Interviewer: What is the target, and where does the binder sit?

Designer: The target is FluC, a bacterial fluoride-specific ion channel. The binder, an antibody Fv, covers a patch of helices and adjoining loops. All structures and outcomes here are computer predictions, not measurements.

Interviewer: The target sequence is: MFEKLALVALAGAAGTLARYWLSGVVYEVAGRDFPWGTAVVNILGCFLFGLVWELGGERMLLRTESRLVLLTGFMGAFTTFSTFIFESSAFLEDGRILPALANVGFQTVLGFAAMFGGLLLGRLL

The starting Fv is: VH: EVQLVESGGGLVQPGGSLRLSCAASGFTFSYRNMNWVRQAPGKGLEWVGEIKDKANGYTTHYAESVKGRFTISRDDSKNSLYLQMNSLKTEDTAVYYCARTGRLFGNPGRLPSGLDPWGQGTTVTVSS VL: DIVMTQTPLSLSVTPGQPASISCKSSQSLVNSYGYTYLNWVLQKPGQSPQRLIYEASFRDSGVPDRFSGSGSGTDFTLKISRVEAEDVGVYYCMQSYEPPTFGQGTKLEIK

Predicted complex (target, then binder):
């Protein structure tokens, strides 16, 4: 029990650091007028979640605790719903309804596409 | 469209008082920190002070040159920012702008950044 | 207070030629997370100020590609690759790390 919790915690720390780094890089390249950093980590996370799920579940390639550690630990910290909502609400607070709807809509649609893409790729491998 | 419109400027004698207003529209005023900035004729920009949003308790901060003489207040129900200027001096002659504290995205979430937008300004002349 | 020093205070430039404005702060404008609290503000003749560059190097919406900002820490530069008639006005660097302070301004004129 302690070993499983330790691996989940370490994976969570790694997921947090990966999100911090990747979103930071995206903001430095794309600017800070729109929450591109959060969008990239969330969409990529959806893709990776689907991929790990299919490889770990149906394909048995990641059977042991690896799926729990990767999906609950790493992916749980790598993506963020609260930041996504906070950033969308900031547009609303600024009176900018169109960017708020665009952020919510585009991340949701691409999140679904990325998840299905990850699942499909996992099936083929 | 976000707009800031100043009013209340005019001619006043040294030692007098004047109250400036700034009407805000196009955004949720109560969530935003607001600022006054002035520009003396032929001179550069000088920050006058700020008032924080409701969440930060409406705390105020002032430039040393105006501390004790100027008071910033706001009425979120009217989307209005105010500058009460007392004990006016000739060096207070300037165009006065209201400006909203800017906001950008980052880690974590959002950051205050600069002043955006600015109003059109209102002219205050302090002269004998 | 953070002192912002601009050079030069005046520029006269032939249209189509480059221009460069320097800004130096009395202390670092970079916070512990790596964000740089340096803005460039343009005041065109007869107009109120408007934000041009944020975080030292990012153009605000609608700002032409000929404007570029650079620098870090205490030394910052605004460059205009090809000056146009619409670029005339006074350019201010401004810090927002603490309560805002401005450089003295650089007046850009067409020769």
């Amino acid at each position: 029990m302690f070993e499983k919790l330790a691996l989940v915690a370490l994976a969570g720390a790694a997921g947090t650091l990966a999100r911090y780094w990747l979103s930071g890089v995206v903001y430095e390249v794309a600017g800070r007028d729109f929450p591109w950093g959060t969008a990239v980590v969330n969409i990529l996370g959806c893709f990776l979640f689907g991929l790990v799920w299919e490889l770990g579940g149906e394909r048995m390639l990641l059977r042991t605790e690896s799926r729990l550690v990767l999906l609950t630990g790493f992916m749980g910290a790598f993506t963020t719903f609260s930041t996504f909502i906070f950033e969308s609400s900031a547009f609303l607070e600024d009176g900018r309804i169109l960017p708020a709807l665009a952020n919510v809509g585009f991340q949701t649609v691409l999140g679904f596409a990325a998840m299905f893409g990850g699942l499909l790729l996992g099936r083929l491998l | 469209e976000v707009q800031l419109v100043e009013s209340g400027g005019g001619l006043v004698q040294p030692g007098g008082s004047l109250r400036l207003s700034c009407a805000a529209s196009g955004f949720t005023f109560s969530y935003r920190n607001m600022n006054w900035v002035r520009q003396a004729p032929g001179k550069g920009l000088e920050w006058v002070g700020e008032i924080k949003d409701k969440a930060n308790g409406y705390t105020t901060h002032y430039a040393e040159s105006v501390k004790g003489r100027f008071t910033i207040s706001r009425d979120d129900s009217k989307n209005s920012l105010y500058l009460q200027m007392n004990s006016l001096k000739t060096e207070d002659t300037a165009v006065y702008y209201c400006a909203r504290t800017g906001r950008l995205f980052g880690n974590p979430g959002r950051l205050p950044s600069g002043l955006d937008p600015w109003g059109q300004g209102t002219t205050v002349t302090v002269s004998s | 207070d953070i002192v912002m020093t601009q050079t030069p205070l005046s520029l006269s430039v032939t249209p189509g030629q480059p221009a460069s404005i320097s800004c130096k702060s009395s202390q670092s404008l970079v916070n512990s997370y790596g964000y740089t609290y340096l803005n460039w503000v343009l005041q065109k003749p007869g107009q109120s100020p408007q934000r041009l560059i944020y975080e030292a190097s990012f153009r605000d919406s609608g700002v032409p590609d000929r404007f570029s900002g650079s620098g870090s820490g205490t030394d910052f530069t605004l460059k205009i690759s090809r000056v146009e008639a619409e670029d005339v006005g006074v350019y201010y660097c401004m810090q927002s790390y603490e309560p805002p302070t401005f450089g003295q301004g650089t007046k850009l004129e067409i020769k």

How do they meet?

Designer: I call the antibody's heavy and light chains HC and LC, numbering each sequentially. HC F105 nestles among target Y27, R32, D33, F34, P35, E87 and F91. HC L104 and LC Y35, Y54 and E55 gather around target R32. HC R32, R103 and R110 face the target's acidic pair, E93 and D94.

Interviewer: The first round is HC R103E + HC G106Y. True or false: predicted binding changes very little.

Designer: False; it deteriorates sharply. HC R103 originally forms salt bridges with target E93 and D94, while HC G106 grazes target Y27, R32 and E87. The variant has no reliable pose. Glutamate may repel the acidic pair, or tyrosine may crowd a space that suits glycine, but I cannot separate the swaps. The starting design remains our baseline.

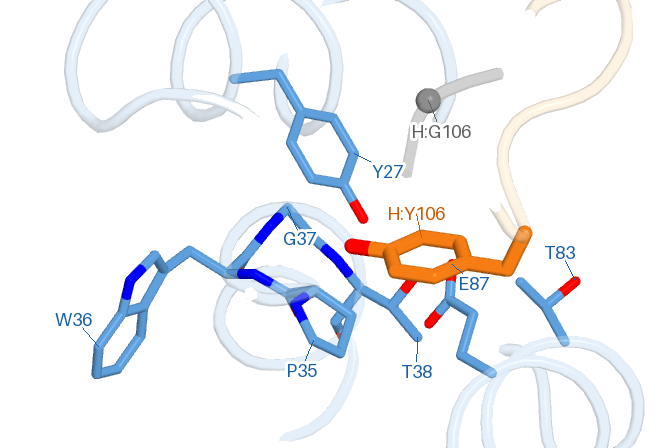
HC G106Y laid onto the earlier pose, with the old side chain gray, the new one orange, and target residues including Y27, P35 and E87 blue. The close-ups each come from a single predicted structure, whose polar contacts are dashed; a bond that most other predictions lack is treated as absent in the text.

Interviewer: Does HC Y31Q + HC G109L make the binder stick better?

Designer: No, predicted binding stays roughly where it is. Glutamine at HC 31 rests against target E93, as tyrosine does. HC G109 only skims target F86 and E87, whereas leucine packs against F86. That is a reasonable hydrophobic match, but the pair brings no clear gain, so neither swap is kept.

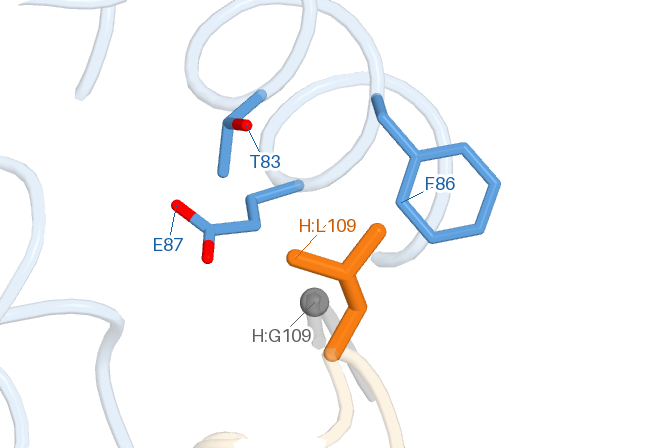
HC G109L beside target T83, F86 and E87.

Interviewer: Tell me whether HC F105G + LC Y35N gains or loses affinity.

Designer: It loses predicted affinity. In the baseline, HC F105 combines broad packing with a backbone hydrogen bond to target R32, and LC Y35 leans on that same arginine. The variant cannot be placed confidently. Removing two aromatic rings probably costs packing, and glycine may also make the loop floppier. The baseline stands.

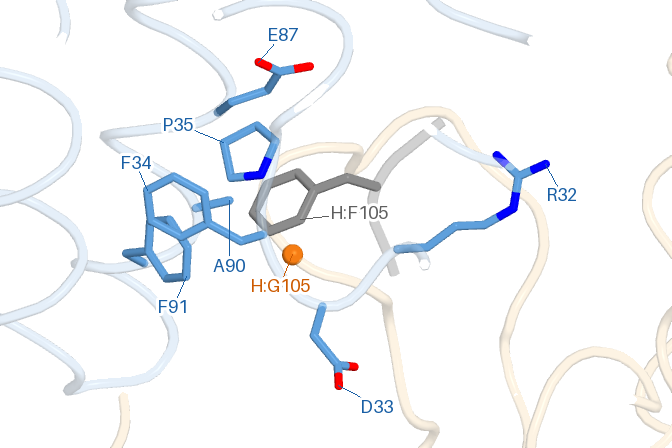
HC F105G laid onto the earlier pose, near target R32, F34, P35 and F91.

Interviewer: With HC F105A + LC E55Q, is binding tightened or loosened?

Designer: Loosened, by the look of the prediction. Alanine leaves just a methyl group where the HC F105 side chain spreads across the target, and glutamine removes the charge behind LC E55's salt bridge with target R32. Either loss could matter, and there is no trustworthy pose from which to read new contacts. Both swaps are dropped.

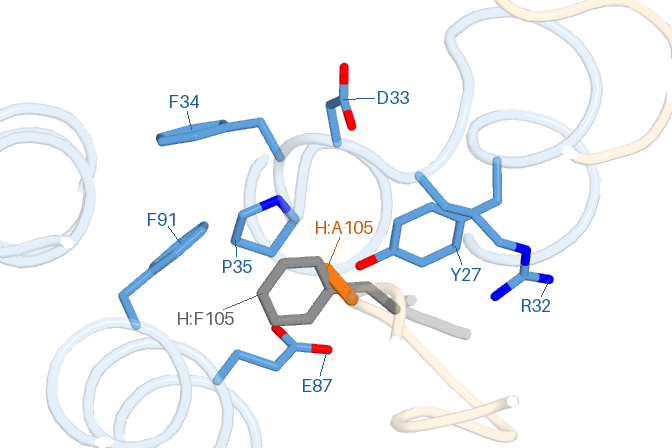
HC F105A among target Y27, R32, F34, P35 and F91.

Interviewer: Does HC Y31S + HC L111I compromise recognition?

Designer: No, predicted recognition improves. HC Y31 lies against target E93, which the smaller serine hardly reaches. HC L111 has no consistent target contact, but isoleucine packs against target R32. Branching closer to the backbone may present its hydrocarbon surface better to the arginine's long side chain, though either swap could supply the gain. Both enter the baseline.

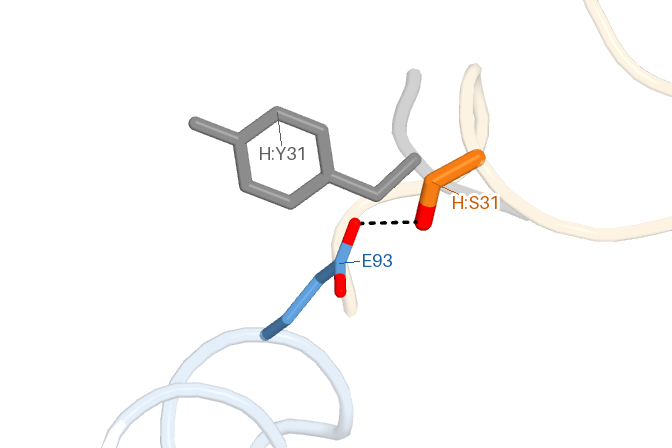
HC Y31S next to target E93.

Interviewer: True or false: HC R32H + HC L104D changes binding very little from that baseline.

Designer: False; modelled binding deteriorates greatly. HC R32 forms a salt bridge with target D94, while HC L104 lies against the target's own R32. Histidine is shorter than arginine and mostly neutral, and aspartate replaces a hydrophobic surface with a charge that is costly to bury. These are only possible causes, since the variant's placement is uncertain. We keep neither.

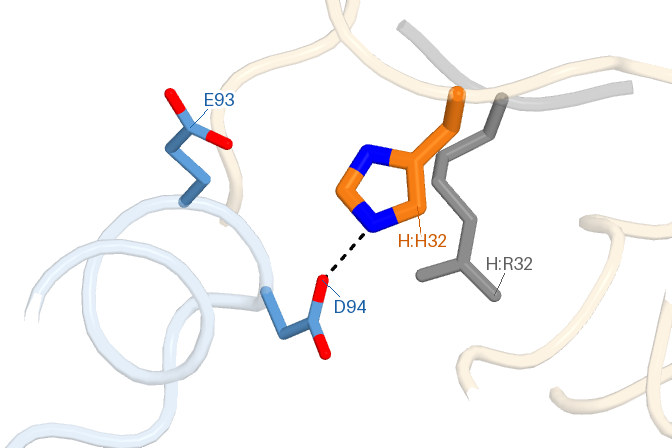
HC R32H near target E93 and D94.

Interviewer: What is your view of HC R103L + LC N31D: does the binder stick better?

Designer: Yes, predicted binding improves. Leucine gives up HC R103's salt bridges with target E93 and D94 and makes no lasting contact itself. LC 31 has none before or after. Elsewhere, HC R110 gains a salt bridge with target D94, while HC I111 loses its packing against target R32. Perhaps thinning a cluster of arginines lets HC R110 serve both acids, though the LC swap may also contribute. Both carry forward.

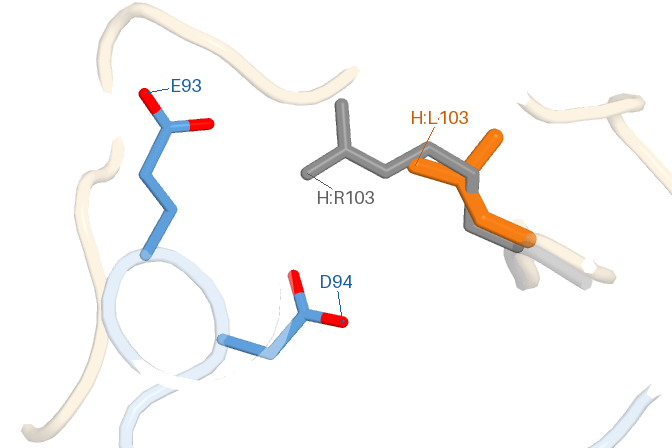
HC R103L with target E93 and D94.

Interviewer: Does HC Y58D + LC Y97L gain or lose affinity?

Designer: Neither; computed affinity is about the same. Neither position holds a steady contact with the target, before or after, which may explain why such different side chains are tolerated. The baseline is unchanged.

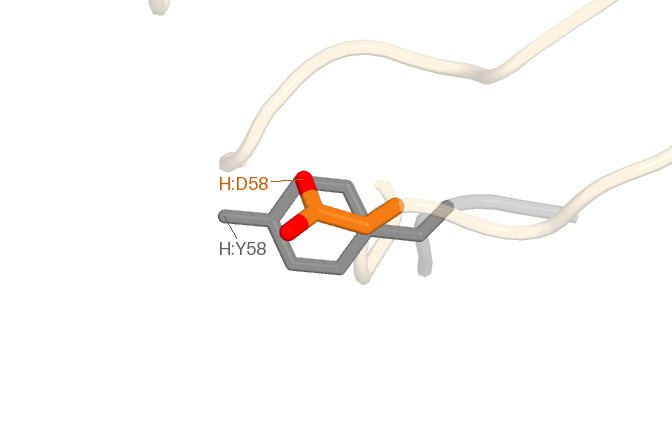
HC Y58D, with no target residue close enough to draw.

Interviewer: With LC Y54H + LC E55Y, is binding tightened or loosened?

Designer: Greatly loosened, according to the prediction. LC Y54, a framework residue, packs against target R32 and D33 and hydrogen-bonds to both backbones and the D33 side chain. Histidine maintains none of this. Tyrosine at LC 55 packs against target R32 but cannot replace glutamate's salt bridge. LC F58 also loses its contacts with target V29, A30 and G31. This whole edge of the interface seems to depend on one or both original residues, and we retain them.

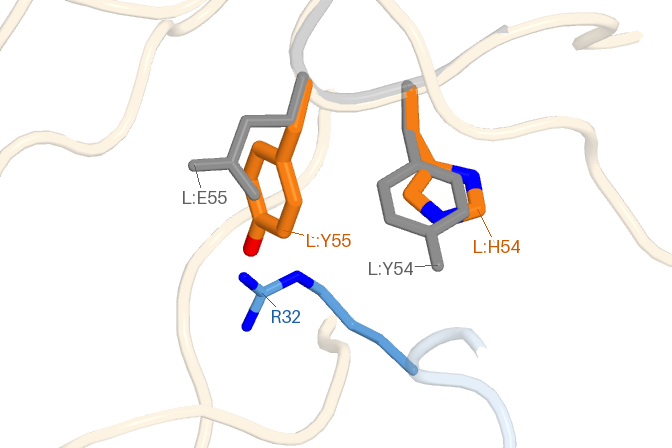
LC Y54H + LC E55Y around target R32, with the old binder laid onto the new pose.

Interviewer: Does HC T28Y + HC F105D compromise recognition?

Designer: Yes, predicted recognition suffers badly. HC T28 sits against target E93, their backbones joined by a hydrogen bond, and HC F105 supplies its wide aromatic contact. No dependable pose emerges for the variant. Aspartate probably fits poorly among the target's aromatic and acidic residues, and the bulkier tyrosine may add trouble. Glycine, alanine and aspartate at HC 105 all accompany losses, though always alongside another swap. The baseline holds.

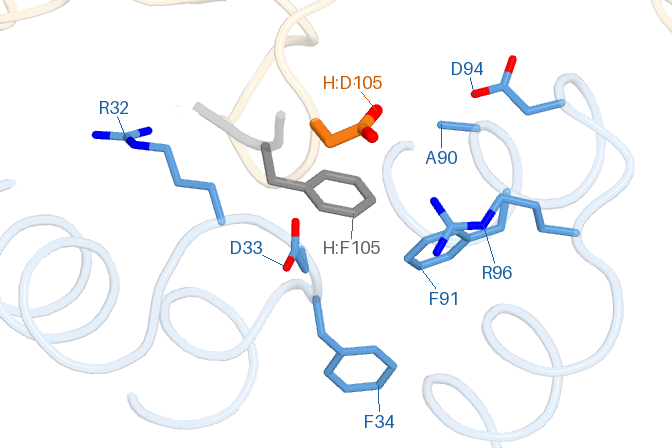
HC F105D near target R32, D33, F34 and F91.

Interviewer: True or false: HC S31Y + HC L104Y makes little difference to binding.

Designer: False; binding is predicted to deteriorate. Tyrosine at HC 31 restores the packing against target E93 that serine lacks, and tyrosine at HC 104 meets target R32, as leucine does. However, LC Y54 loses its packing against target R32 and its hydrogen bond to the target D33 backbone. The larger ring at HC 104 may disturb that network, or undoing the serine may carry a cost. Neither swap stays.

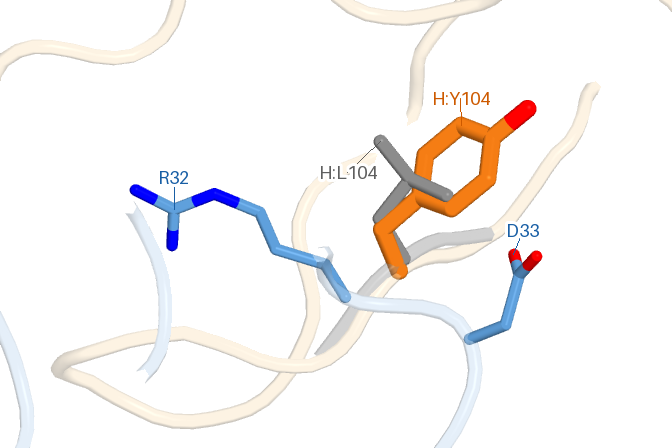
HC L104Y beside target R32 and D33.

Interviewer: Would HC G26V + HC N33S + LC Y33D make the binder stick better?

Designer: Yes, modelled binding improves. HC G26 merely brushes target D94 and G95, whereas valine settles against G95. HC 33 has no stable contact either way, and LC 33 goes from none to a glancing touch on target Y20. HC I111 also regains its packing against target R32. Valine plausibly suits the open surface beside a glycine, but no swap can take sole credit. All three join the baseline.

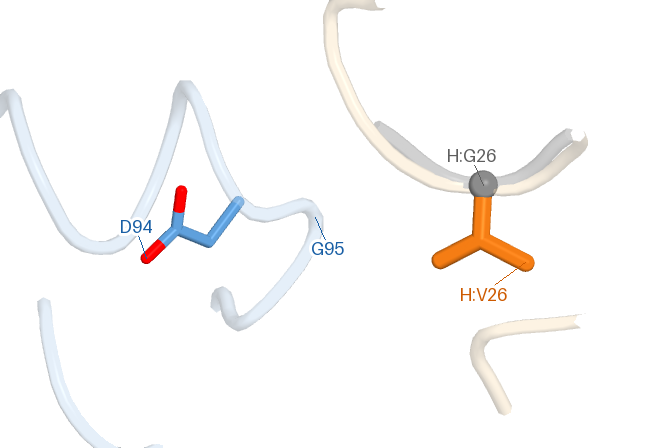
HC G26V next to target D94 and G95.

Interviewer: Tell me whether HC S31Y + HC R110Y + HC I111E gains or loses affinity.

Designer: It loses a great deal of predicted affinity. Tyrosine at HC 110 preserves the packing against target F86 and A90 but forfeits the salt bridges with E93 and D94. Glutamate at HC 111 loses isoleucine's contact with target R32, despite the complementary charge. There are additions: HC Y31 packs against target E93, HC T28 gains a hydrogen bond to it, and HC R100 forms a salt bridge with target D94. They apparently fail to compensate, so the baseline stays.

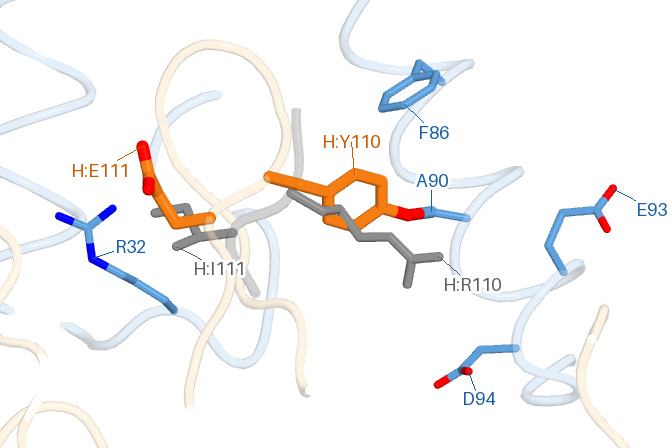
HC R110Y + HC I111E with target R32, F86, A90, E93 and D94.

Interviewer: With HC S31D + LC Y37Q + LC P99Y, is binding tightened or loosened?

Designer: Much loosened, the prediction suggests. Where serine scarcely touches target E93, aspartate brings a like charge close, so repulsion is plausible. Neither LC position makes a persistent target contact before or after. Those swaps might alter the support for the binding loops, but the contacts cannot tell us. None is kept.

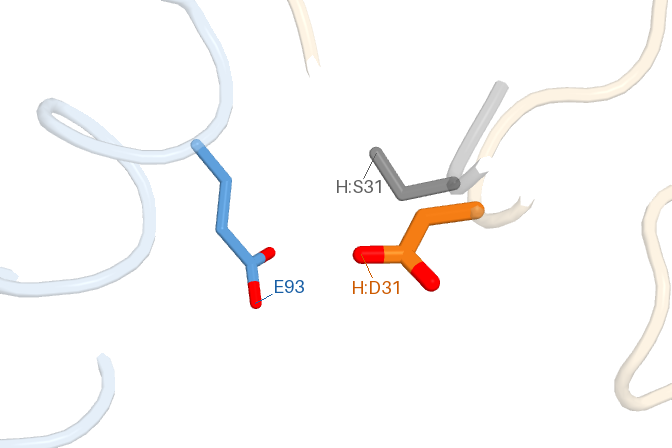
HC S31D beside target E93.

Interviewer: Which design is best overall?

Designer: The baseline from round twelve, predicted to bind far better than the start. It carries HC G26V + HC Y31S + HC N33S + HC R103L + HC L111I + LC N31D + LC Y33D.

Its sequence is: VH: EVQLVESGGGLVQPGGSLRLSCAASVFTFSSRSMNWVRQAPGKGLEWVGEIKDKANGYTTHYAESVKGRFTISRDDSKNSLYLQMNSLKTEDTAVYYCARTGLLFGNPGRIPSGLDPWGQGTTVTVSS VL: DIVMTQTPLSLSVTPGQPASISCKSSQSLVDSDGYTYLNWVLQKPGQSPQRLIYEASFRDSGVPDRFSGSGSGTDFTLKISRVEAEDVGVYYCMQSYEPPTFGQGTKLEIK

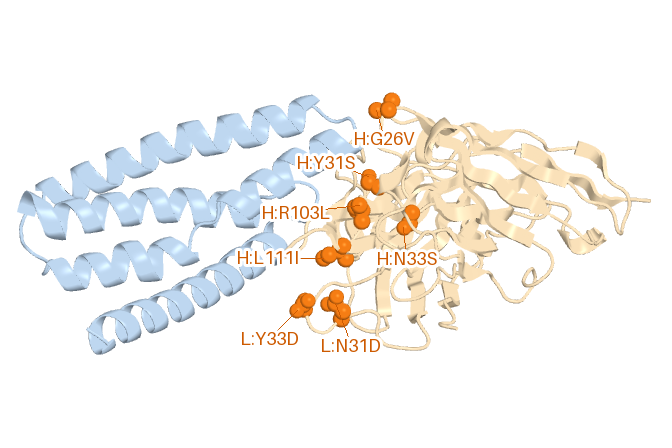
The whole final complex, with the target pale blue, the binder pale orange, and side chains that differ from the start as orange spheres.

Interviewer: What does this target want from a binder?

Designer: The predictions favor an aromatic anchor at HC 105 and a close fit around target R32. That fit uses aliphatic side chains at HC 104 and 111, tyrosines at LC 35 and 54, and an acid at LC 55. At target E93 and D94, they favor arginines at HC 32 and 110, while HC 103 can be a neutral leucine. Serine at HC 31 and valine at HC 26 belong to improved combinations, though neither is tested alone. HC F27, T28 and N107 and LC F58 supply further contacts whose individual worth is unknown.

The predictions argue against acids at HC 31 or 103, beside the target's acidic pair, and against removing the HC F105 ring or disturbing the partners of target R32. They also caution that a new contact can come with a worse design when neighboring hydrogen bonds or salt bridges are lost.